Researcher: A tyrosine on a target strand, with a helix nearby carrying lysine and arginine, marks this site. The target is a putative AsnC-family transcriptional regulator from Thermogladius, possibly just one domain of it.

Target sequence: MEQNSNSDDKRLIASLIQNTRANISAISKKTGLSPTSIRNRLKRLIDKDMLQFKPLFSARMLGSEAALLRIKGGKREAVMRVLTMCNRVLGVMLVNDNEILAMVYGRDKREIASLVSFVKYIGENVDEVEIHYGRLPSDFMIPLKNDAPNCHTYMNDVNVNSFCGNCLPSLRRNRA

Starting minibinder: DTEIEVYFEDLDDDDDDEVNRVRVKLILRRPGKKPQTIIQYFNMSDPDDVEFLAEIVERFQRN

Structure prediction before any mutation:
Amino acid sequence: MEQNSNSDDKRLIASLIQNTRANISAISKKTGLSPTSIRNRLKRLIDKDMLQFKPLFSARMLGSEAALLRIKGGKREAVMRVLTMCNRVLGVMLVNDNEILAMVYGRDKREIASLVSFVKYIGENVDEVEIHYGRLPSDFMIPLKNDAPNCHTYMNDVNVNSFCGNCLPSLRRNRA
Amino acid sequence: DTEIEVYFEDLDDDDDDEVNRVRVKLILRRPGKKPQTIIQYFNMSDPDDVEFLAEIVERFQRN
């Protein structure tokens, strides 16, 4: 027994940070953990939503226009939920228990404006949205979320497909 | 019977003609509903920003 299993998790995570494509054998050599232990720990972390493997794409590919949004009022829990799942959202937080701060991006300001309109729709009685436009470095790497986001899936099938249907058109246009 | 109020604030105090930063506050007022406010920042010396602001105002008037 005697080793701290939390310590073994930290060693596994450090190995993955160095090379997320490493196979189990390579991880075993680096960490000293058995392949069975590695598989079990990875499964547990993934099943508990503590670990995800996501591809990263550059802002050159996805869009480098950006904005910081400050959102006051409305149905904040619903807005937080949607923004957490949206591929155009780099981060979201509830600030001072009364406003949402979100960092978002798009190919141009019109895409960001469309996202703001979507936020107002979901939040319903949103009091204020303040938008501070900016730009990401073109080599900034952005994680895309698996199965995210058909936002309409979580909106009880409301007709918001126009917002999501054109969100990442370059990826959709490459389907076979 | 929706009303849209637009307020402009010139943010630049210097004589730099290449930059004309403007804070734009759009207030949407609908009868029986709370007002909704959008605050944005534009460089009015940039023709793309001028066109974008015109599109935004037009979209609010349609809502």

How do they meet?

Modeller: The structures and binding effects here all come from prediction, with no laboratory measurement behind them. The binder's third strand pairs with the target strand leading to that tyrosine, Tyr133, while the binder's helix faces the target's Lys109 and Arg110. The binder has 63 residues, so any higher number belongs to the target.

Researcher: What does F52L/R59K/F60L do in the opening round?

Modeller: Predicted affinity is about the same, so the parent sequence, the best design so far, stays. In the binder's helix, Leu52 keeps the phenylalanine's packing on Lys109 but loses Arg110. Lys59 gives up a faint touch on Ser114, and Leu60 grazes Lys120 as Phe60 does. The binder's Arg30 also comes near the like-charged Lys120.

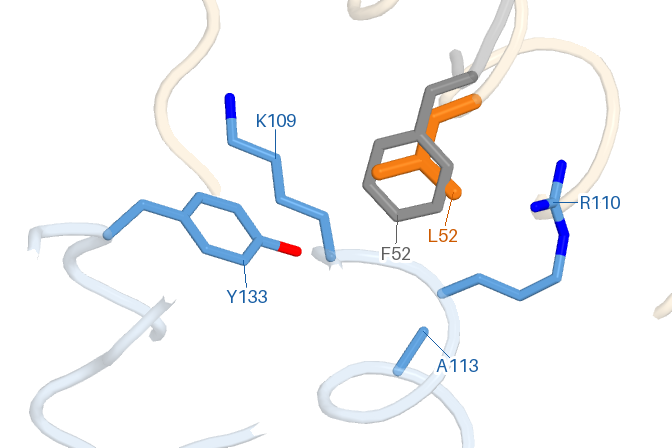
F52L beside target Lys109, Arg110, Ala113 and Tyr133, with the old side chain gray, the new one orange and target residues blue. The close-ups each come from a single predicted structure, whose polar contacts are dashed; the description keeps to bonds found in a majority of the models.

Researcher: And Q36W/I38M/I39H, on the pairing strand?

Modeller: It is inferior by the score, with no dependable binding pose. In the parent, Gln36 hydrogen-bonds to the backbone of Glu124 and Val126, Ile38 rests on Lys120, and Ile39 packs on Glu128 and Glu130 while pairing with Val129 and Ile131. Losing two strand-favoring isoleucines may matter, but no single mutation can be blamed.

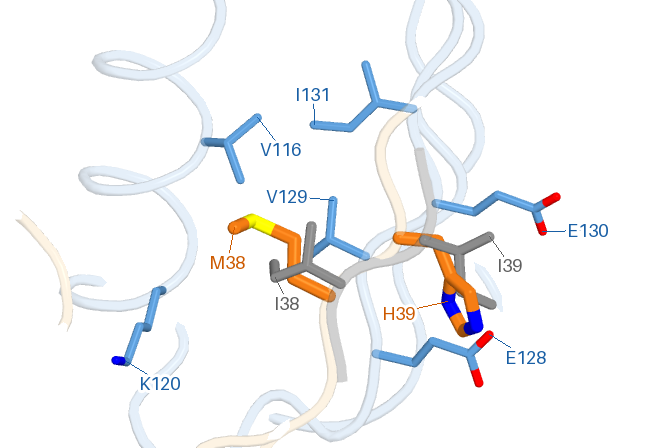
I39H and I38M near target Lys120 and the strand from Glu128 to Ile131.

Researcher: What about Y41P, further along that strand?

Modeller: Predicted affinity is lower, and the binder cannot be placed with confidence. Tyr41 hydrogen-bonds to Glu130 and packs on it and His132. Proline removes that ring and lacks a backbone NH, so it probably disturbs the strand too.

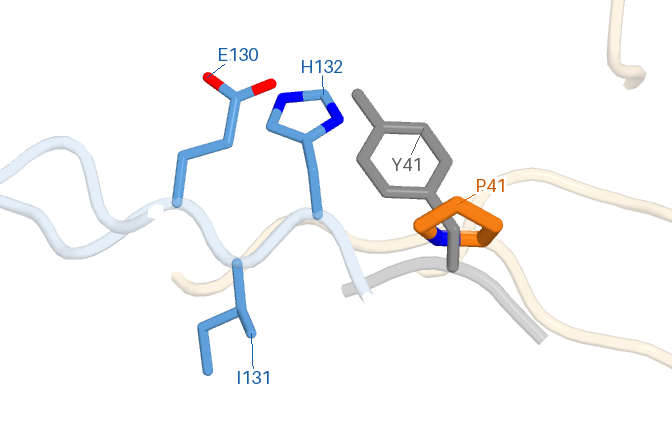
Y41P laid onto the parent's pose, beside target Glu130, Ile131 and His132.

Researcher: How does F60Y fare in the helix?

Modeller: It is superior by the score and becomes the parent sequence. Phe60 only brushes Lys120, whereas Tyr60 lightly touches Val116 and Ser117 as well. A hydroxyl-bearing ring may suit this partly polar patch, though such faint contacts explain little.

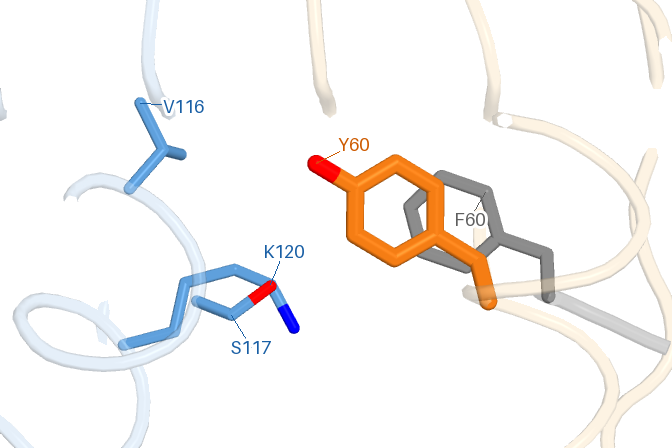
F60Y beside target Val116, Ser117 and Lys120.

Researcher: What happens with S45N?

Modeller: The score is essentially unchanged, and Ser45 stays. Neither polar side chain makes a lasting target contact from this binder loop.

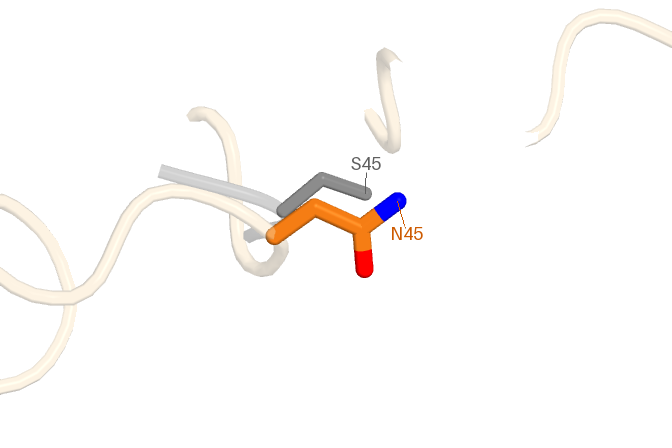
S45N, with no target residue close enough to draw.

Researcher: And Y41H?

Modeller: That mutation is inferior by the score. His41 still packs on His132 but loses both the hydrogen bond and the packing with Glu130. Elsewhere, Gln40 gains packing on Tyr133 and Arg59 a hydrogen bond to Ser114, without making up the difference. Histidine is probably too short to bridge Glu130 and His132 as tyrosine does.

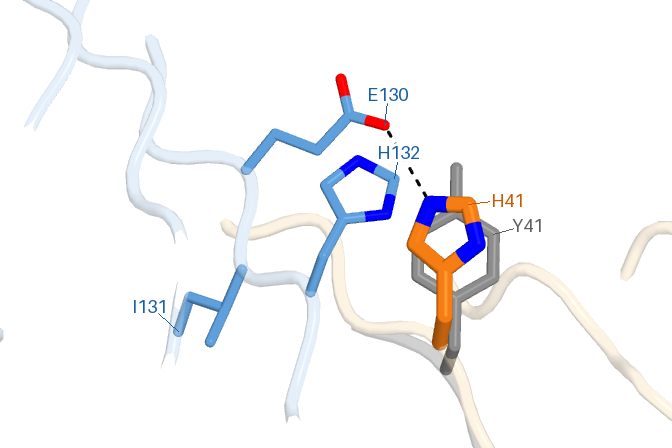
Y41H beside target Glu130, Ile131 and His132.

Researcher: What does D49Y change in the helix?

Modeller: Predicted affinity holds level, so Asp49 is kept. Its salt bridge with Lys109 disappears, and the tyrosine finds no steady partner. Meanwhile Gln40 packs on Tyr133, Tyr41 gains a backbone hydrogen bond with Ile131, and Arg30 approaches the like-charged Lys120. The bridge seems dispensable, or the strand's gains offset its loss.

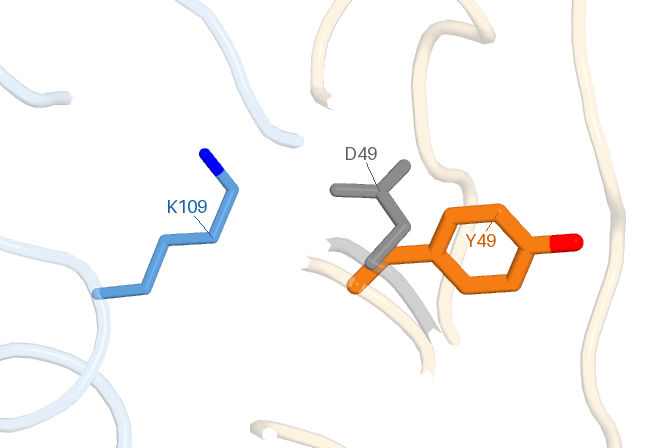
D49Y beside target Lys109.

Researcher: How does the round with I38P go?

Modeller: Predicted affinity is far lower, and no reliable pose emerges. In this parent, Ile38 packs on Lys120 and Val129, between the two binder residues that pair with the target's backbone. Proline there probably distorts the strand as well as removing that packing.

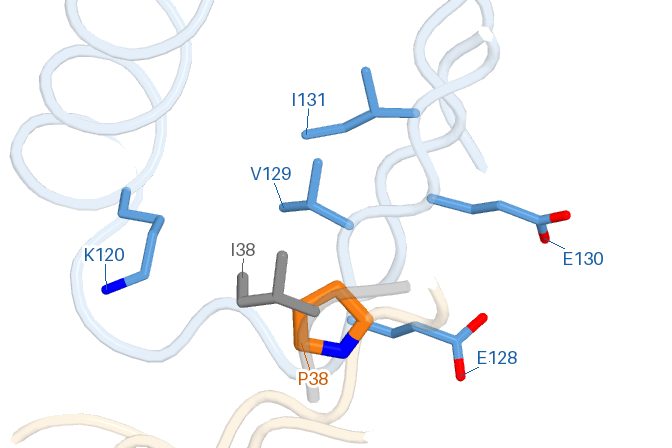
I38P laid onto the parent's pose, near target Lys120 and Glu128 to Ile131.

Researcher: And Q36L, at the start of the strand?

Modeller: It ties with the parent by the score and is not adopted. Gln36 hydrogen-bonds to Lys120 and the backbone of Glu124 and Val126. Leu36 instead packs on Lys120, Val126 and Glu128, while Ile38 loses touch with Val129. Nonpolar packing apparently substitutes for the hydrogen bonds.

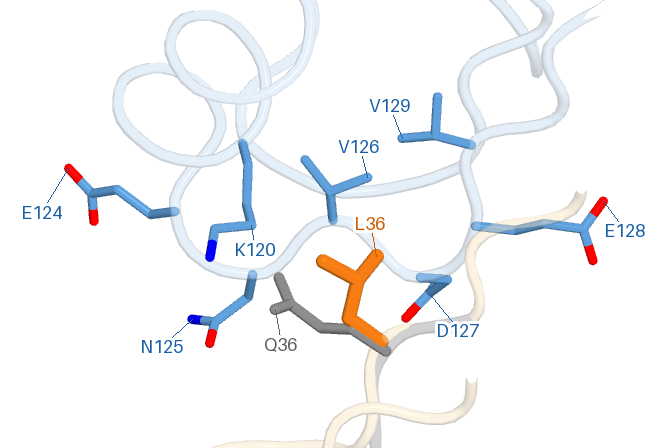
Q36L beside target Lys120 and Glu124 to Val129.

Researcher: What comes of I39D?

Modeller: It is far inferior by the score, and the binding pose becomes uncertain. Ile39 lies against Glu128 and Glu130 and makes backbone hydrogen bonds with Val129 and Ile131. Aspartate would put a negative charge between two glutamates, and it forms strands poorly, so repulsion and weaker pairing are both plausible.

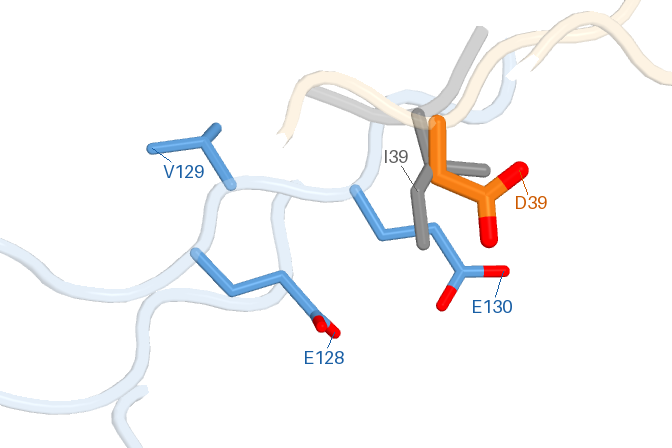
I39D laid onto the parent's pose, beside target Glu128, Val129 and Glu130.

Researcher: What about T37I/R59M/N63Q?

Modeller: Predicted affinity is higher, and all three enter the parent sequence. Ile37 keeps threonine's backbone pairing with Asp127 and Val129 and its packing on Glu128. Met59 skims Ala113 and Ser117, where arginine also skims Arg110 and Ser114. At the binder's C-terminus, Asn63 has no steady contact, but the longer Gln63 hydrogen-bonds to Ser117 and Lys120. Those bonds are a plausible contributor, though this round cannot divide the credit.

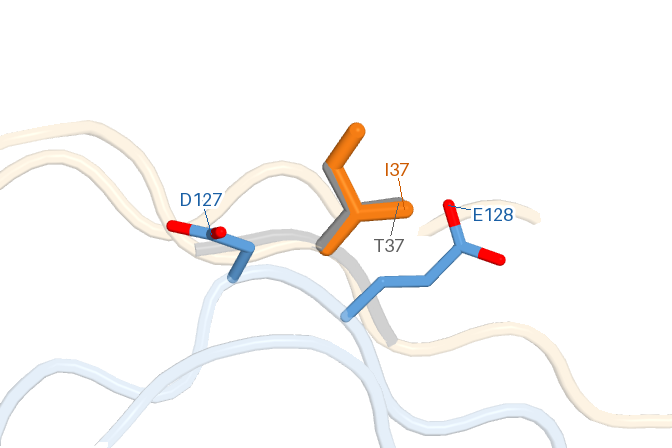
T37I beside target Asp127 and Glu128.

Researcher: How does F52Y compare?

Modeller: There is no real change in predicted affinity, and Phe52 remains. It now packs on Lys109, Arg110, Ala113 and Tyr133, while Tyr52 keeps only the first two. The binder's Phe42 picks up contact with Tyr133, which may compensate.

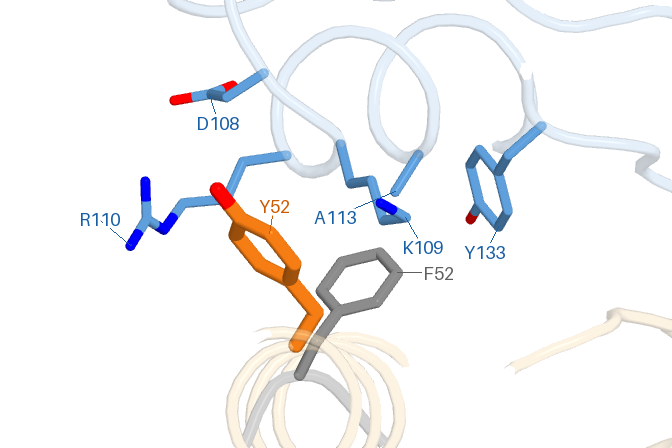
F52Y among target Asp108, Lys109, Arg110, Ala113 and Tyr133.

Researcher: And Q63M?

Modeller: The variant is inferior by the score. Met63 packs on Ser117 but loses glutamine's hydrogen bonds to Ser117 and Lys120. Together with asparagine's lack of contact, this suggests the position needs both reach and a polar tip.

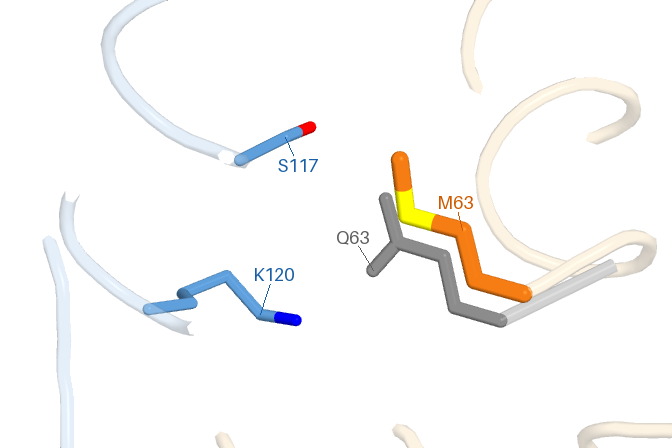
Q63M beside target Ser117 and Lys120.

Researcher: What does Q36M/Y41L/Y60Q do?

Modeller: Predicted affinity is much lower, with no trustworthy placement of the binder. The mutations remove Gln36's hydrogen bond to the Val126 backbone, Tyr41's contacts with Glu130 and His132, and Tyr60's packing on Lys120. Earlier rounds make losing Tyr41 a suspect, but the other two may contribute.

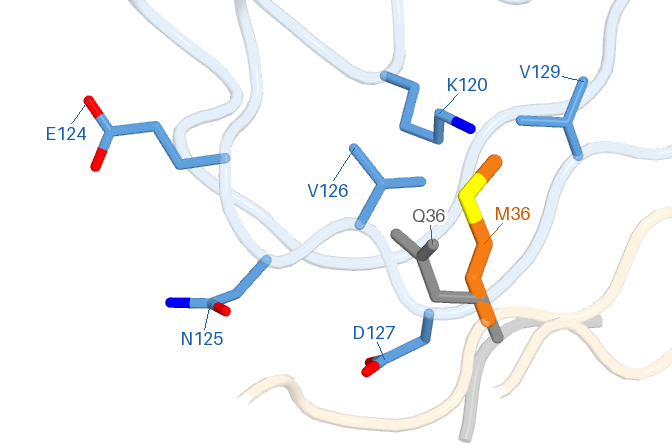
Q36M near target Lys120, Glu124 to Asp127, and Val129.

Researcher: And Q36L/I37L/E55N?

Modeller: By the score it is on a par with the parent sequence, which stands. Leu36 again trades hydrogen bonding for packing on Lys120, Val126 and Glu128, and Leu37 preserves isoleucine's contacts. In the helix, Asn55 loses glutamate's salt bridge with Arg110. Elsewhere, Arg30 gains packing on Lys120 and Phe42 on Lys109 and Tyr133, while Ile38 loses Val129 and Phe52 loses Tyr133. Gains and losses may cancel.

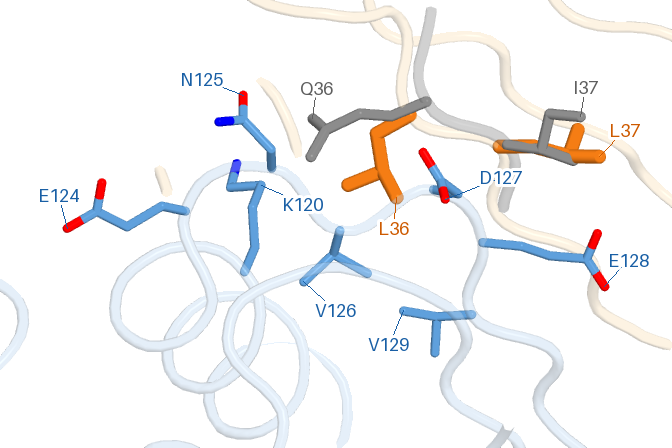
Q36L and I37L beside target Lys120 and Glu124 to Val129.

Researcher: What happens with F42L, on the pairing strand?

Modeller: It is superior by the score and joins the parent sequence. Phe42 has no steady target contact in the parent, whereas Leu42 packs on Lys109 and Tyr133. Phenylalanine does reach them in some variants, so the smaller, more flexible leucine may simply fit more readily against the lysine's hydrocarbon stem and the tyrosine ring.

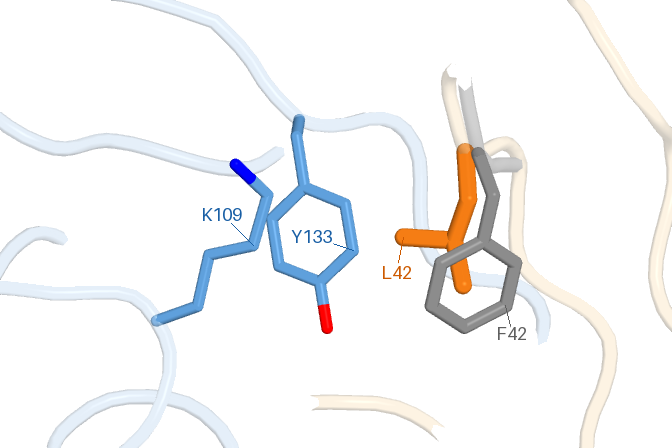
F42L beside target Lys109 and Tyr133.

Researcher: And R30K?

Modeller: Predicted affinity is much the same, so Arg30 stays. The mutation keeps the positive charge in this binder loop, and neither side chain holds a consistent target contact here.

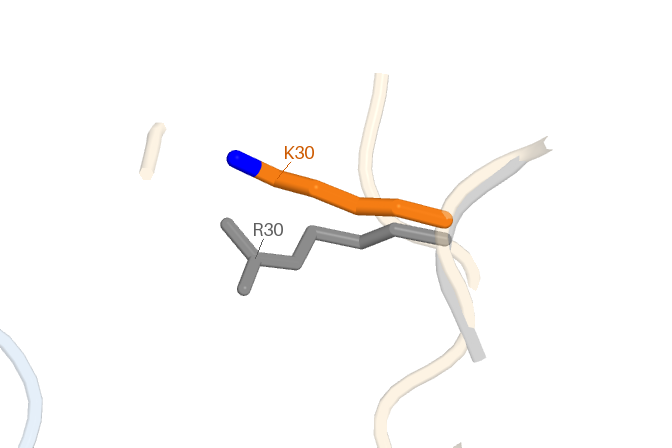
R30K, with no target residue near enough to be shown.

Researcher: Which design is best overall?

Modeller: The one carrying T37I/F42L/R59M/F60Y/N63Q. Its predicted affinity is far higher than the starting design's, and its interface is modelled with confidence.

Final sequence: DTEIEVYFEDLDDDDDDEVNRVRVKLILRRPGKKPQIIIQYLNMSDPDDVEFLAEIVEMYQRQ

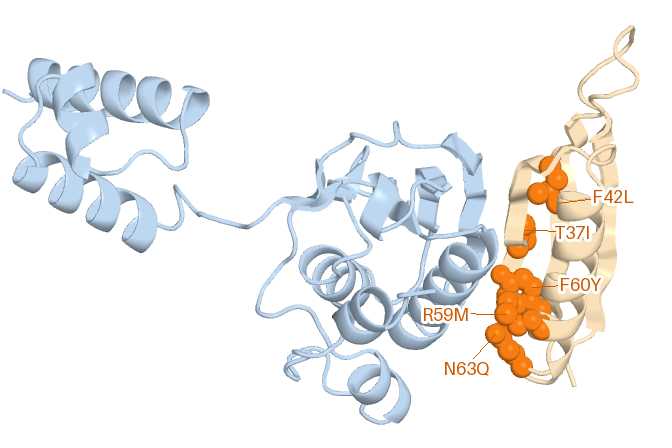
The whole final complex, with the target pale blue, the binder pale orange and side chains that differ from the start as orange spheres.

Researcher: So what does this target want from a binder?

Modeller: The predictions favor an intact binder strand paired with the target's Asp127 to Ile131. Positions 37 and 39 supply the backbone hydrogen bonds, and isoleucine suits 37, 38 and 39. Tyrosine is preferred at 41, bridging Glu130 and His132, and leucine at 42, against Lys109 and Tyr133. Gln40 also bonds to Tyr133, though it is never varied, and position 36 accepts glutamine or leucine.

Against the target's helix, they favor Tyr60 on Lys120 and a long polar side chain such as glutamine at 63, reaching Ser117 and Lys120. Phe52 packs on Lys109, Ala113 and Tyr133 but tolerates tyrosine, and variants lacking the salt bridge from either Asp49 or Glu55 hold their ground.

The changes they disfavor are proline in the pairing strand, a negative charge at 39 between the target's glutamates, a shorter side chain at 41 and a nonpolar tip at 63.